Editing a minibinder against a DUF234 domain-containing protein

The surface this binder covers is built mostly from helices, with a few loops at its margins. It offers a broad stretch of aromatic and aliphatic side chains, interspersed with polar and charged ones. It belongs to a DUF234 domain-containing protein from Holdemanella, and the sequence used here may be just one domain of that protein.

Target sequence: CSSLLKSLIELNIVEKIYPVTEKESSRKTIYEIKDTMFLFWYKFVRPNYSNIQMGLGHIMYGQYVKPKISDYMGYVFEKMCTEYIYQEQVFLTLPFVPEKIGKWWGNDPTRKEEAEIDIVAINSDSCLLCECKWRNKELDSRVLTVLNSRKDIFKYKNKSLMAFSKSGFTEDAIEYAKNNDIRLVSFEMM

The binder is a helical miniprotein of 88 residues.

Starting binder: DDVEDFVDFIVLAHRFGFDNYRFFVDFIIELFKNSGGLDEEVREEIEELADEMRETADDLDDDEDDKEIKKQLRKYADELEEILKEKD

Predicted starting complex, target first:
């Protein structure tokens, strides 16, 4: 197993990752399948292969593939949001020049719970915290309130917020974002 | 609507160069092809998916950026409709 994992990392299929704010030797290190094609194969094709060959495709779709499609799309959407941030016209509008960008997970000491943030971009004195939602429903102000509260986790001098939503934003979310300087990005803007 | 979400995903993934959506759609089509029969619920989903793909293709601009995805969506809609005929 260790040998297989090492091979997948060498083939650039799997990546050893740690929270963007941590150093490489962090105990919070996890392994992520970075190749979206291999992730697709591992989640959907490999577990169902024999049943598909036996003519059970409709059952595999309904019971094992369809329920997981949304999570897969959400994962890829986070990667697309990262690419969006690095488009020249977007990157030049950021409040600082990021030196690192990635996922963050860890403890929220104020709330004494574990938390995850989809995209965090940082440099020596600034951070940008991003939430990405791939859902049928408009993103509401409660999601933005949670995102805003996560500023407490970080000690950077300057903190900025951004939210991405497939289905757009409620009027309450738009007003909350205006009052709290949260940048909103809808599907149509991307 | 899950079907609308999926088709929107295909378009966005294409625009960002995440061409892996093609393998995902091809796999779903293979699941339907490798079925002994289709119940009414699955048939309705296939019909809805084909309709949404064709509608989205019709709604996209005819510029160079979307030309290929429009063609691909129409091709997928054709494949889905053929499955419905074969399993009728």
């Amino acid at each position: 197993c260790s040998s297989l994992l090492k091979s997948l990392i060498e083939l650039n299929i799997v990546e050893k990752i740690y929270p963007v704010t941590e150093k490489e030797s962090s105990r919070k290190t996890i392994y992520e399948i970075k190749d979206t094609m291999f992730l697709f194969w591992y989640k959907f094709v490999r577990p169902n292969y024999s049943n598909i060959q036996m003519g059970l495709g409709h059952i595999m779709y309904g019971q094992y593939v369809k329920p997981k499609i949304s999570d897969y799309m959400g994962y890829v959407f986070e990667k697309m949001c990262t690419e969006y941030i690095y488009q020249e016209q977007v990157f030049l509008t950021l409040p600082f020049v990021p030196e690192k960008i990635g996922k963050w997970w860890g403890n929220d000491p104020t709330r004494k719970e574990e938390a995850e943030i989809d995209i965090v971009a940082i440099n020596s004195d600034s951070c940008l915290l991003c939430e990405c939602k791939w859902r049928n429903k408009e993103l509401d102000s409660r999601v933005l309130t949670v995102l805003n509260s996560r500023k407490d986790i970080f000690k950077y001098k300057n903190k900025s917020l951004m939210a991405f939503s497939k289905s757009g934003f409620t009027e309450d979310a738009i007003e909350y974002a205006k009052n709290n300087d949260i940048r909103l990005v809808s599907f149509e803007m991307m | 609507d899950d079907v609308e979400d999926f088709v929107d995903f295909i378009v966005l993934a294409h625009r960002f160069g995440f061409d892996n959506y093609r393998f995902f759609v091809d796999f779903i089509i293979e699941l339907f092809k490798n079925s002994g029969g289709l119940d009414e619920e699955v048939r309705e989903e296939i019909e809805e998916l084909a309709d949404e793909m064709r509608e989205t293709a019709d709604d996209l601009d005819d510029d160079e950026d979307d030309k290929e995805i429009k063609k691909q969506l129409r091709k997928y809609a054709d494949e889905l409709e053929e499955i419905l005929k074969e399993k009728d």

All structures and outcomes here are computed predictions, and none has been tested in the lab. Each round edits the template, meaning the best design so far, and is judged against it. The edited residues always belong to the binder.

1. Q: What happens when Phe6, in the first helix, is changed to Asn?

A: The edit is predicted to destabilize the complex severely. Phe6 rests against the target's Ile69, whereas the Asn variant cannot be placed on the target with confidence, so its contacts are unknown. A small polar amide is probably a poor substitute for a hydrophobic ring here, either at the interface or within the binder's own fold.

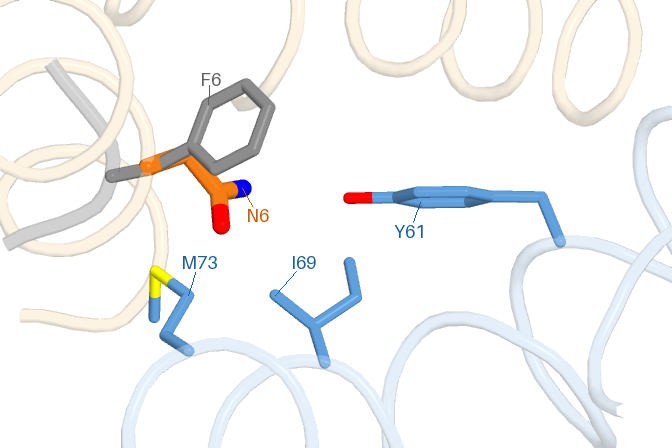
Phe6 to Asn, overlaid on the earlier design's pose near the target's Tyr61, Ile69 and Met73, with the old side chain gray, the new one orange and target residues blue. Here and below, any dashes link polar atoms that lie close in one sampled model; a bond that most other predictions lack is treated as absent in the text.

2. Q: How does the neighboring position take Asp5 to Asn?

A: This is computed to be favorable. Asp5 forms a salt bridge with the target's Lys166. Asn gives that up, but hydrogen bonds to Trp134 and nestles among Trp134, Asn136 and Lys166. An amide can both donate and accept hydrogen bonds, and it may sit more comfortably beside an aromatic ring than a charge does. The Asn5 design becomes the template.

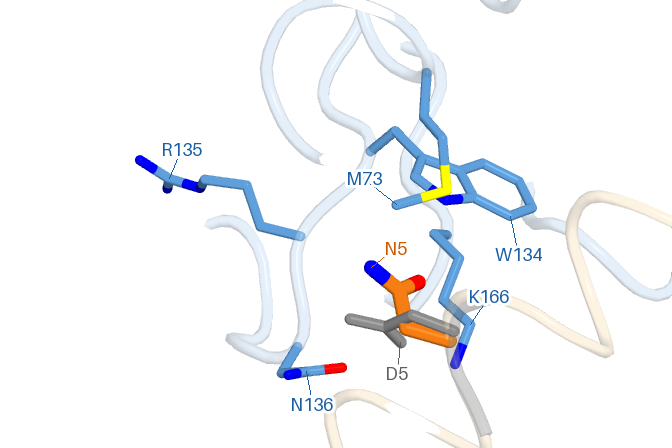
Asp5 to Asn, with the target's Met73, Trp134, Arg135, Asn136 and Lys166.

3. Q: What does Phe24 to Trp do in the second helix?

A: It is predicted to be harmless, with no real gain. Phe24 touches the target's Phe40, Phe44, Ile69 and Tyr72. Trp keeps Phe40 and Tyr72, hydrogen bonds to the latter and reaches Val76, but lets go of Phe44 and Ile69. The binder's Phe6 also leaves Ile69. The gains and losses appear to cancel, and the template keeps Phe24.

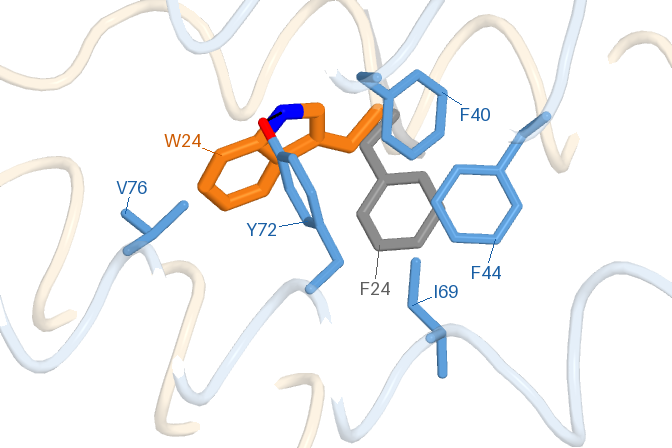
Phe24 to Trp among the target's Phe40, Phe44, Ile69, Tyr72 and Val76.

4. Q: What comes of Asp1 to Asn at the N-terminus, together with Phe32 to Ile in the second helix?

A: The pair is expected to leave affinity about where it is. Residue 1 only grazes the target's Asn136 in either form. Ile32 loses the contact that Phe32 makes with the target's Tyr61, while the binder's Val42 picks up that tyrosine, perhaps compensating. Neither edit is kept.

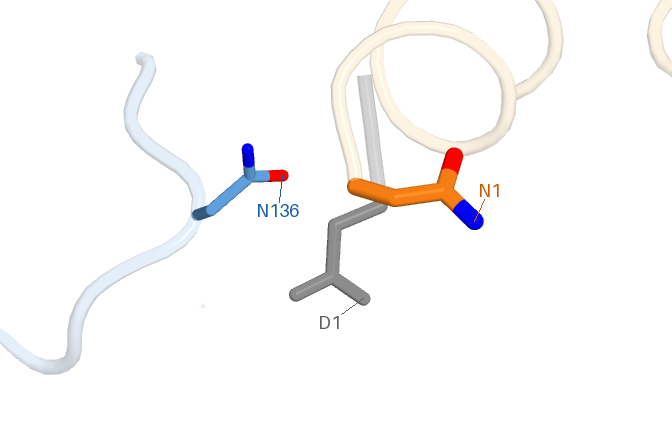
Asp1 to Asn beside the target's Asn136.

5. Q: How does Leu31 to Met, late in the second helix, compare?

A: The change is computed to be neutral. Like Leu, Met lies against the target's Ile52, Gly57, Tyr61 and Val65, as might be expected of a flexible hydrophobic side chain of similar volume. Elsewhere the binder's Phe6 parts from Ile69 and its Phe24 from Phe44, at no evident cost. Leu31 stays.

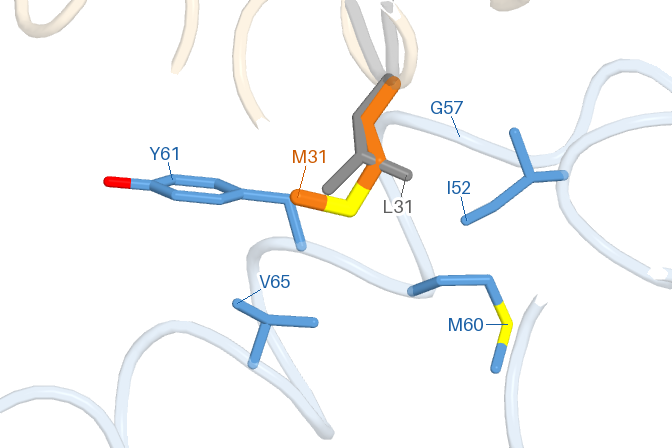
Leu31 to Met, with the target's Ile52, Gly57, Met60, Tyr61 and Val65.

6. Q: What about Ala13 to Ser in the first helix, combined with Glu45 to Asp in the third?

A: Together they are predicted to stabilize the complex. Residue 13 hardly meets the target's Met80, before or after. Asp45 preserves the hydrogen bond to the target's Tyr61 and the salt bridge to Lys66, but its shorter side chain leans on Tyr61 instead of Lys66. The binder's Val42 also contacts Tyr61. A snugger fit around that tyrosine is a plausible explanation, though the credit cannot be divided between the edits. Both enter the template.

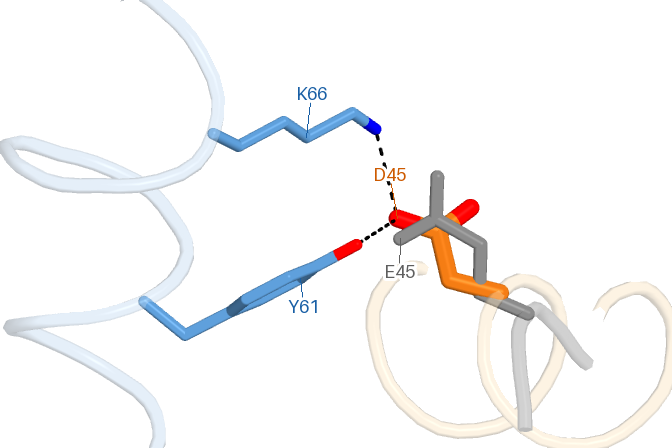
Glu45 to Asp, facing the target's Tyr61 and Lys66.

7. Q: What is the effect of Phe23 to Glu in the second helix?

A: It is computed to be strongly unfavorable. Phe23 lies against the target's Met37, and with Glu there the prediction finds no reliable binding arrangement. The likely trouble is a carboxylate facing a hydrophobic surface, where it would shed water without finding a charged partner. The edit is dropped.

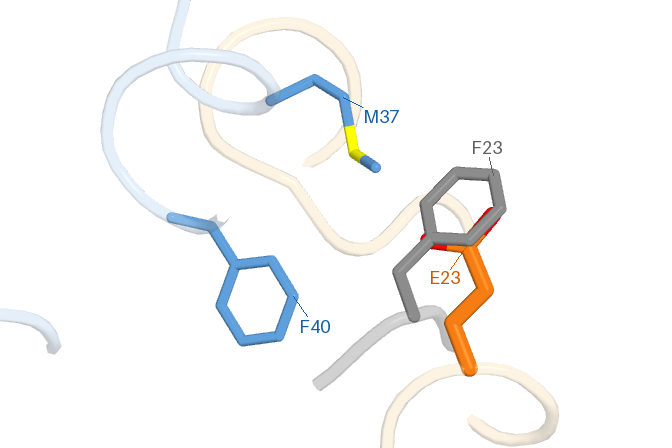
Phe23 to Glu, superimposed on the earlier design's pose beside the target's Met37 and Phe40.

8. Q: How does the loop after the second helix respond to Ser35 to Tyr?

A: This edit is expected to reduce affinity. Ser35 tucks against the target's His58 and hydrogen bonds to its backbone, while Tyr only brushes Gly57 and His58. The binder's Asn34 also loses its backbone hydrogen bond to Gly57 and its contact with Ile52, and Leu31 comes away from Val65. The bulky ring seems to keep the loop from approaching closely, so Ser35 remains.

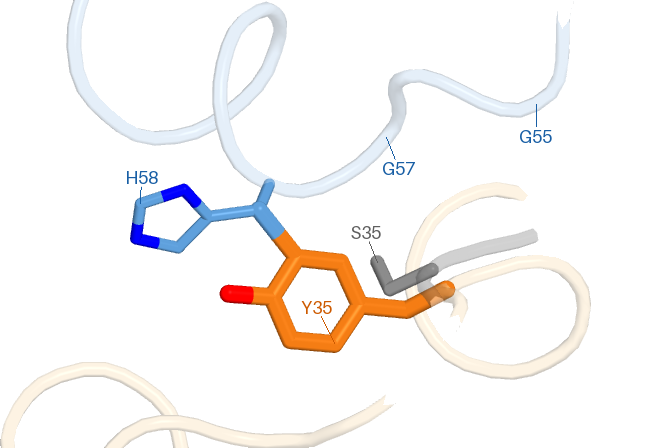
Ser35 to Tyr near the target's Gly55, Gly57 and His58.

9. Q: What follows from Phe23 to Met plus Glu30 to Ile, both in the second helix?

A: The combination is predicted to make little difference. Met23 maintains the contact with the target's Met37. Glu30 has no lasting partner on the target, and Ile30 merely skims Ile52. Set beside the Glu23 result, this suggests that position 23 needs hydrophobic character more than an aromatic ring as such. The template is unchanged.

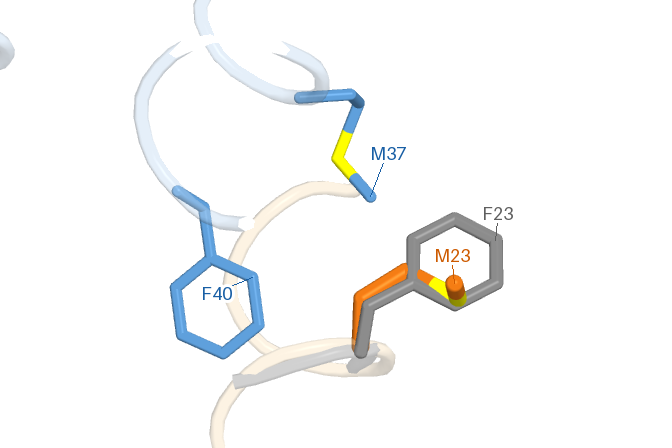
Phe23 to Met, with the target's Met37 and Phe40.

10. Q: How does the design fare with Phe32 to Tyr and, in the adjoining loop, Asn34 to Lys?

A: The pair is predicted to be very harmful. Tyr32 still meets the target's Tyr61. Asn34, however, lies against Ile52 and makes backbone hydrogen bonds to Leu56 and Gly57, and Lys34 has only glancing contacts there. The binder's Val42 also leaves Tyr61, and Asp45 loses its hydrogen bond to that residue. Lys may disturb the loop's shape, or the new hydroxyl on residue 32 may unsettle the region around Tyr61. This round cannot separate the two, and neither edit is retained.

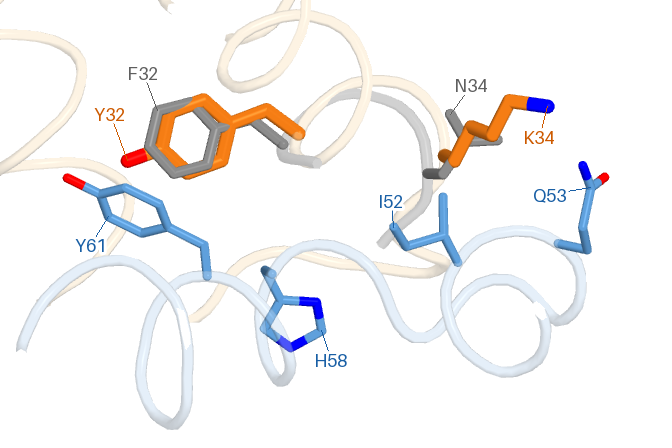
Asn34 to Lys and Phe32 to Tyr, with the target's Ile52, Gln53, His58 and Tyr61.

11. Q: And if Leu31 to Tyr accompanies Phe32 to Tyr?

A: A large drop in affinity is expected. Tyr31 keeps the neighbors of Leu31 and adds hydrogen bonds to the backbone of the target's Phe44 and His58, while Tyr32 touches His58 as well as Tyr61. Yet the binder's loop loses the hydrogen bonds from Asn34 to Gly57 and from Gly37 to His58, and Val42 leaves Tyr61. The added bulk may displace the loop. Tyr32 is common to this round and the previous one, which makes it suspect, but it is never tested alone. Both edits are discarded.

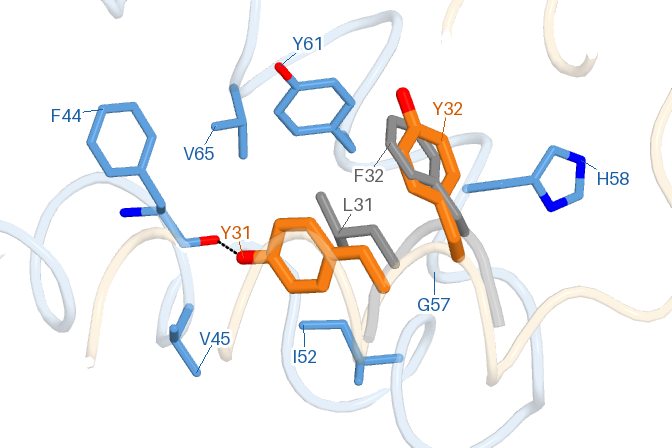
Leu31 to Tyr and Phe32 to Tyr amid the target's Phe44, Val45, Ile52, Gly57, His58, Tyr61 and Val65.

12. Q: Back in the first helix, what does Asp8 to Asn do?

A: It is predicted to destabilize the complex. Asp8 forms a salt bridge with the target's Lys166 and sits against that lysine, Trp134 and Phe187. Asn holds on to Phe187 alone. The same substitution is favorable at position 5, but there Asn finds new partners and Asp8 is still available to pair with Lys166. Here the charge seems to matter, and Asp8 stays.

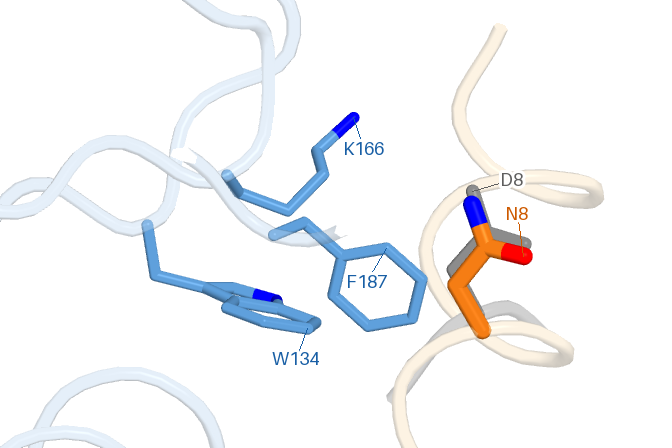
Asp8 to Asn, with the target's Trp134, Lys166 and Phe187.

13. Q: What results from Phe16 to Met, late in the first helix, along with Leu31 to Phe?

A: The two are computed to be unfavorable together. Met16 keeps the target's Met80, Glu83 and Tyr84 but loses Met190. Phe31 retains the partners of Leu31 and adds Asn48 and Met60, so extra contact does not guarantee a better result. Thinner coverage at 16 or crowding at 31 could be responsible. The template stays as it is.

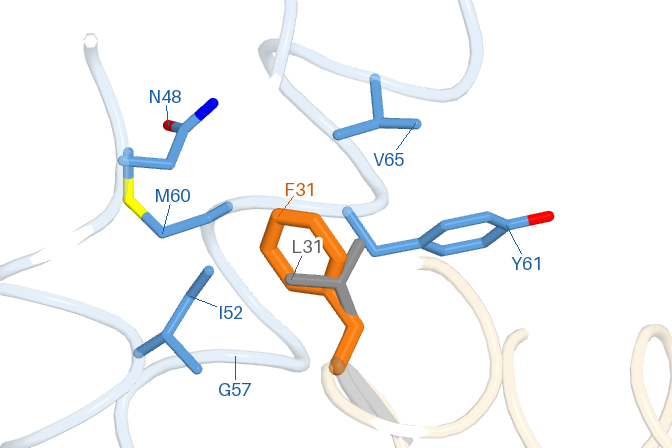
Leu31 to Phe, surrounded by the target's Asn48, Ile52, Gly57, Met60, Tyr61 and Val65.

14. Q: How does Phe24 to Val play out in the second helix?

A: It is expected to enhance affinity. Val keeps the target's Phe40 and Tyr72 while giving up Phe44 and Ile69. Around it, the binder's Phe23 gains Trp41 and Val45, and Asn20 switches its hydrogen bond from Thr36 to Tyr72. The smaller side chain may let the helix settle so that its neighbors fit better. That would agree with Trp being tolerated here without helping. Val24 joins the template.

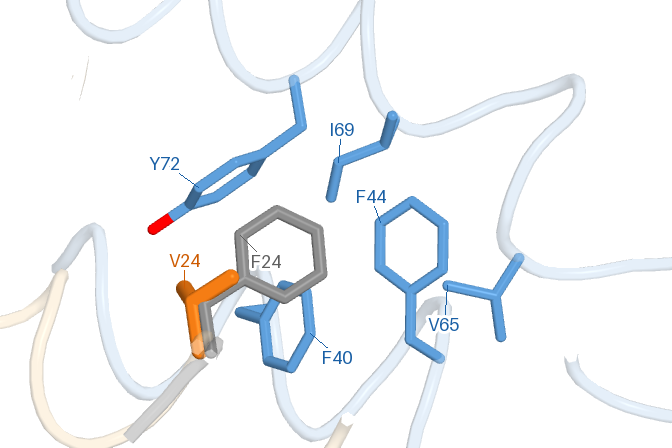
Phe24 to Val, with the target's Phe40, Phe44, Val65, Ile69 and Tyr72.

15. Q: What happens with Phe23 to Pro, paired with Ile46 to Ala in the third helix?

A: The prediction is that the pair is harmful. Phe23 now spans the target's Met37, Phe40, Trp41 and Val45, and Pro reaches only Met37. Proline also lacks the backbone NH used in helical hydrogen bonding. Residue 46 makes no persistent contact with the target in either form, although Ala could weaken the binder's own packing. Position 23 is the more visible loss, but both edits may contribute, and neither is carried forward.

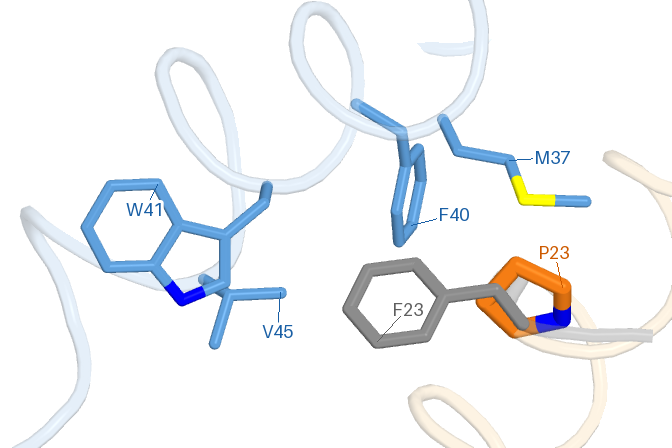
Phe23 to Pro against the target's Met37, Phe40, Trp41 and Val45.

16. Q: What is the outcome of Glu4 to Lys in the first helix, with Asp19 to Gly at the start of the second?

A: These edits are predicted to be harmless but no help. Residue 4 only skirts the target's Lys166 whichever charge it carries, and residue 19 has no stable target contact before or after. The binder's Glu41 loses a salt bridge to Lys66 without apparent penalty. Both edited positions seem peripheral, and the template is left alone.

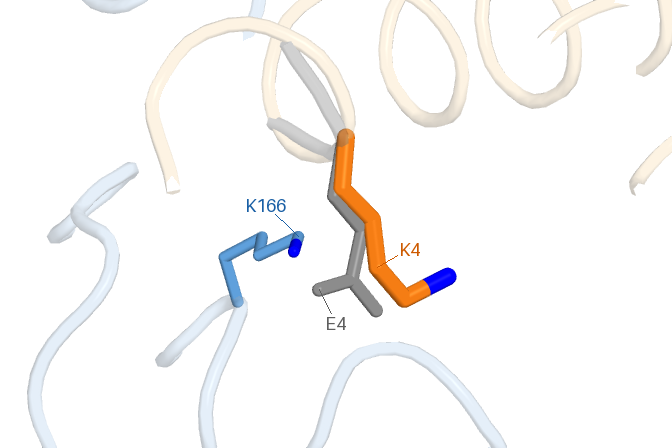
Glu4 to Lys near the target's Lys166.

The best design overall is the template from round 14, carrying Asp5 to Asn, Ala13 to Ser, Phe24 to Val and Glu45 to Asp. It is computed to be far more favorable than the starting binder, and its interface is predicted with confidence.

Final binder: DDVENFVDFIVLSHRFGFDNYRFVVDFIIELFKNSGGLDEEVREDIEELADEMRETADDLDDDEDDKEIKKQLRKYADELEEILKEKD

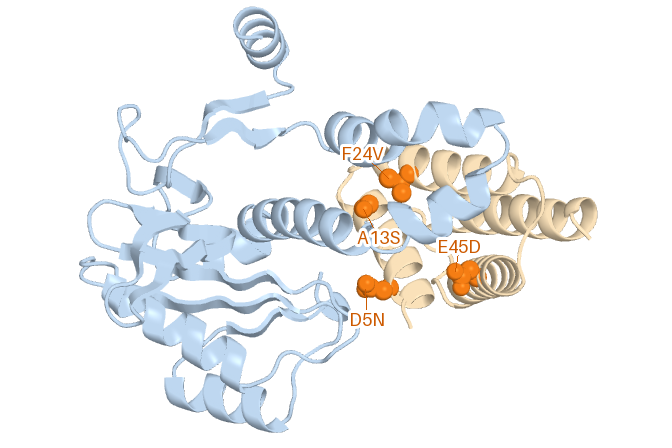
The whole final complex, with the target pale blue, the binder pale orange and the side chains that differ from the start shown as orange spheres.

So what does this target want? The predictions favor a broad hydrophobic face on the binder. Phe6, Phe9, Leu12, Phe16 and Phe18 cover the target from Met73 through Met80 and out to Trp134, Phe187 and Met190. Phe23, Val24, Phe27 and Leu31 cover the stretch from Met37 to Val65, along with Tyr72. Positions 9, 12, 18 and 27 are never edited, so their importance rests on modelled contacts alone. Size matters locally: position 23 suits Phe and appears to tolerate Met, position 24 does best with the smaller Val, and position 31 accepts Leu or Met.

Around that face, the predictions favor short polar side chains on the binder: Asn5 beside the target's Trp134, Asp8 paired with Lys166, and Asn34 and Ser35 holding the loop close to Gly57 and His58. Asp45, facing Tyr61 and Lys66, is favorable in combination with Ser13. They argue against Asn at 6, Glu at 23, removing the charge at 8 and a bulky ring at 35. Aromatics at 31, Tyr at 32, Lys at 34, Met at 16, Pro at 23 and Ala at 46 also call for caution, though each appears only as part of an unfavorable pair.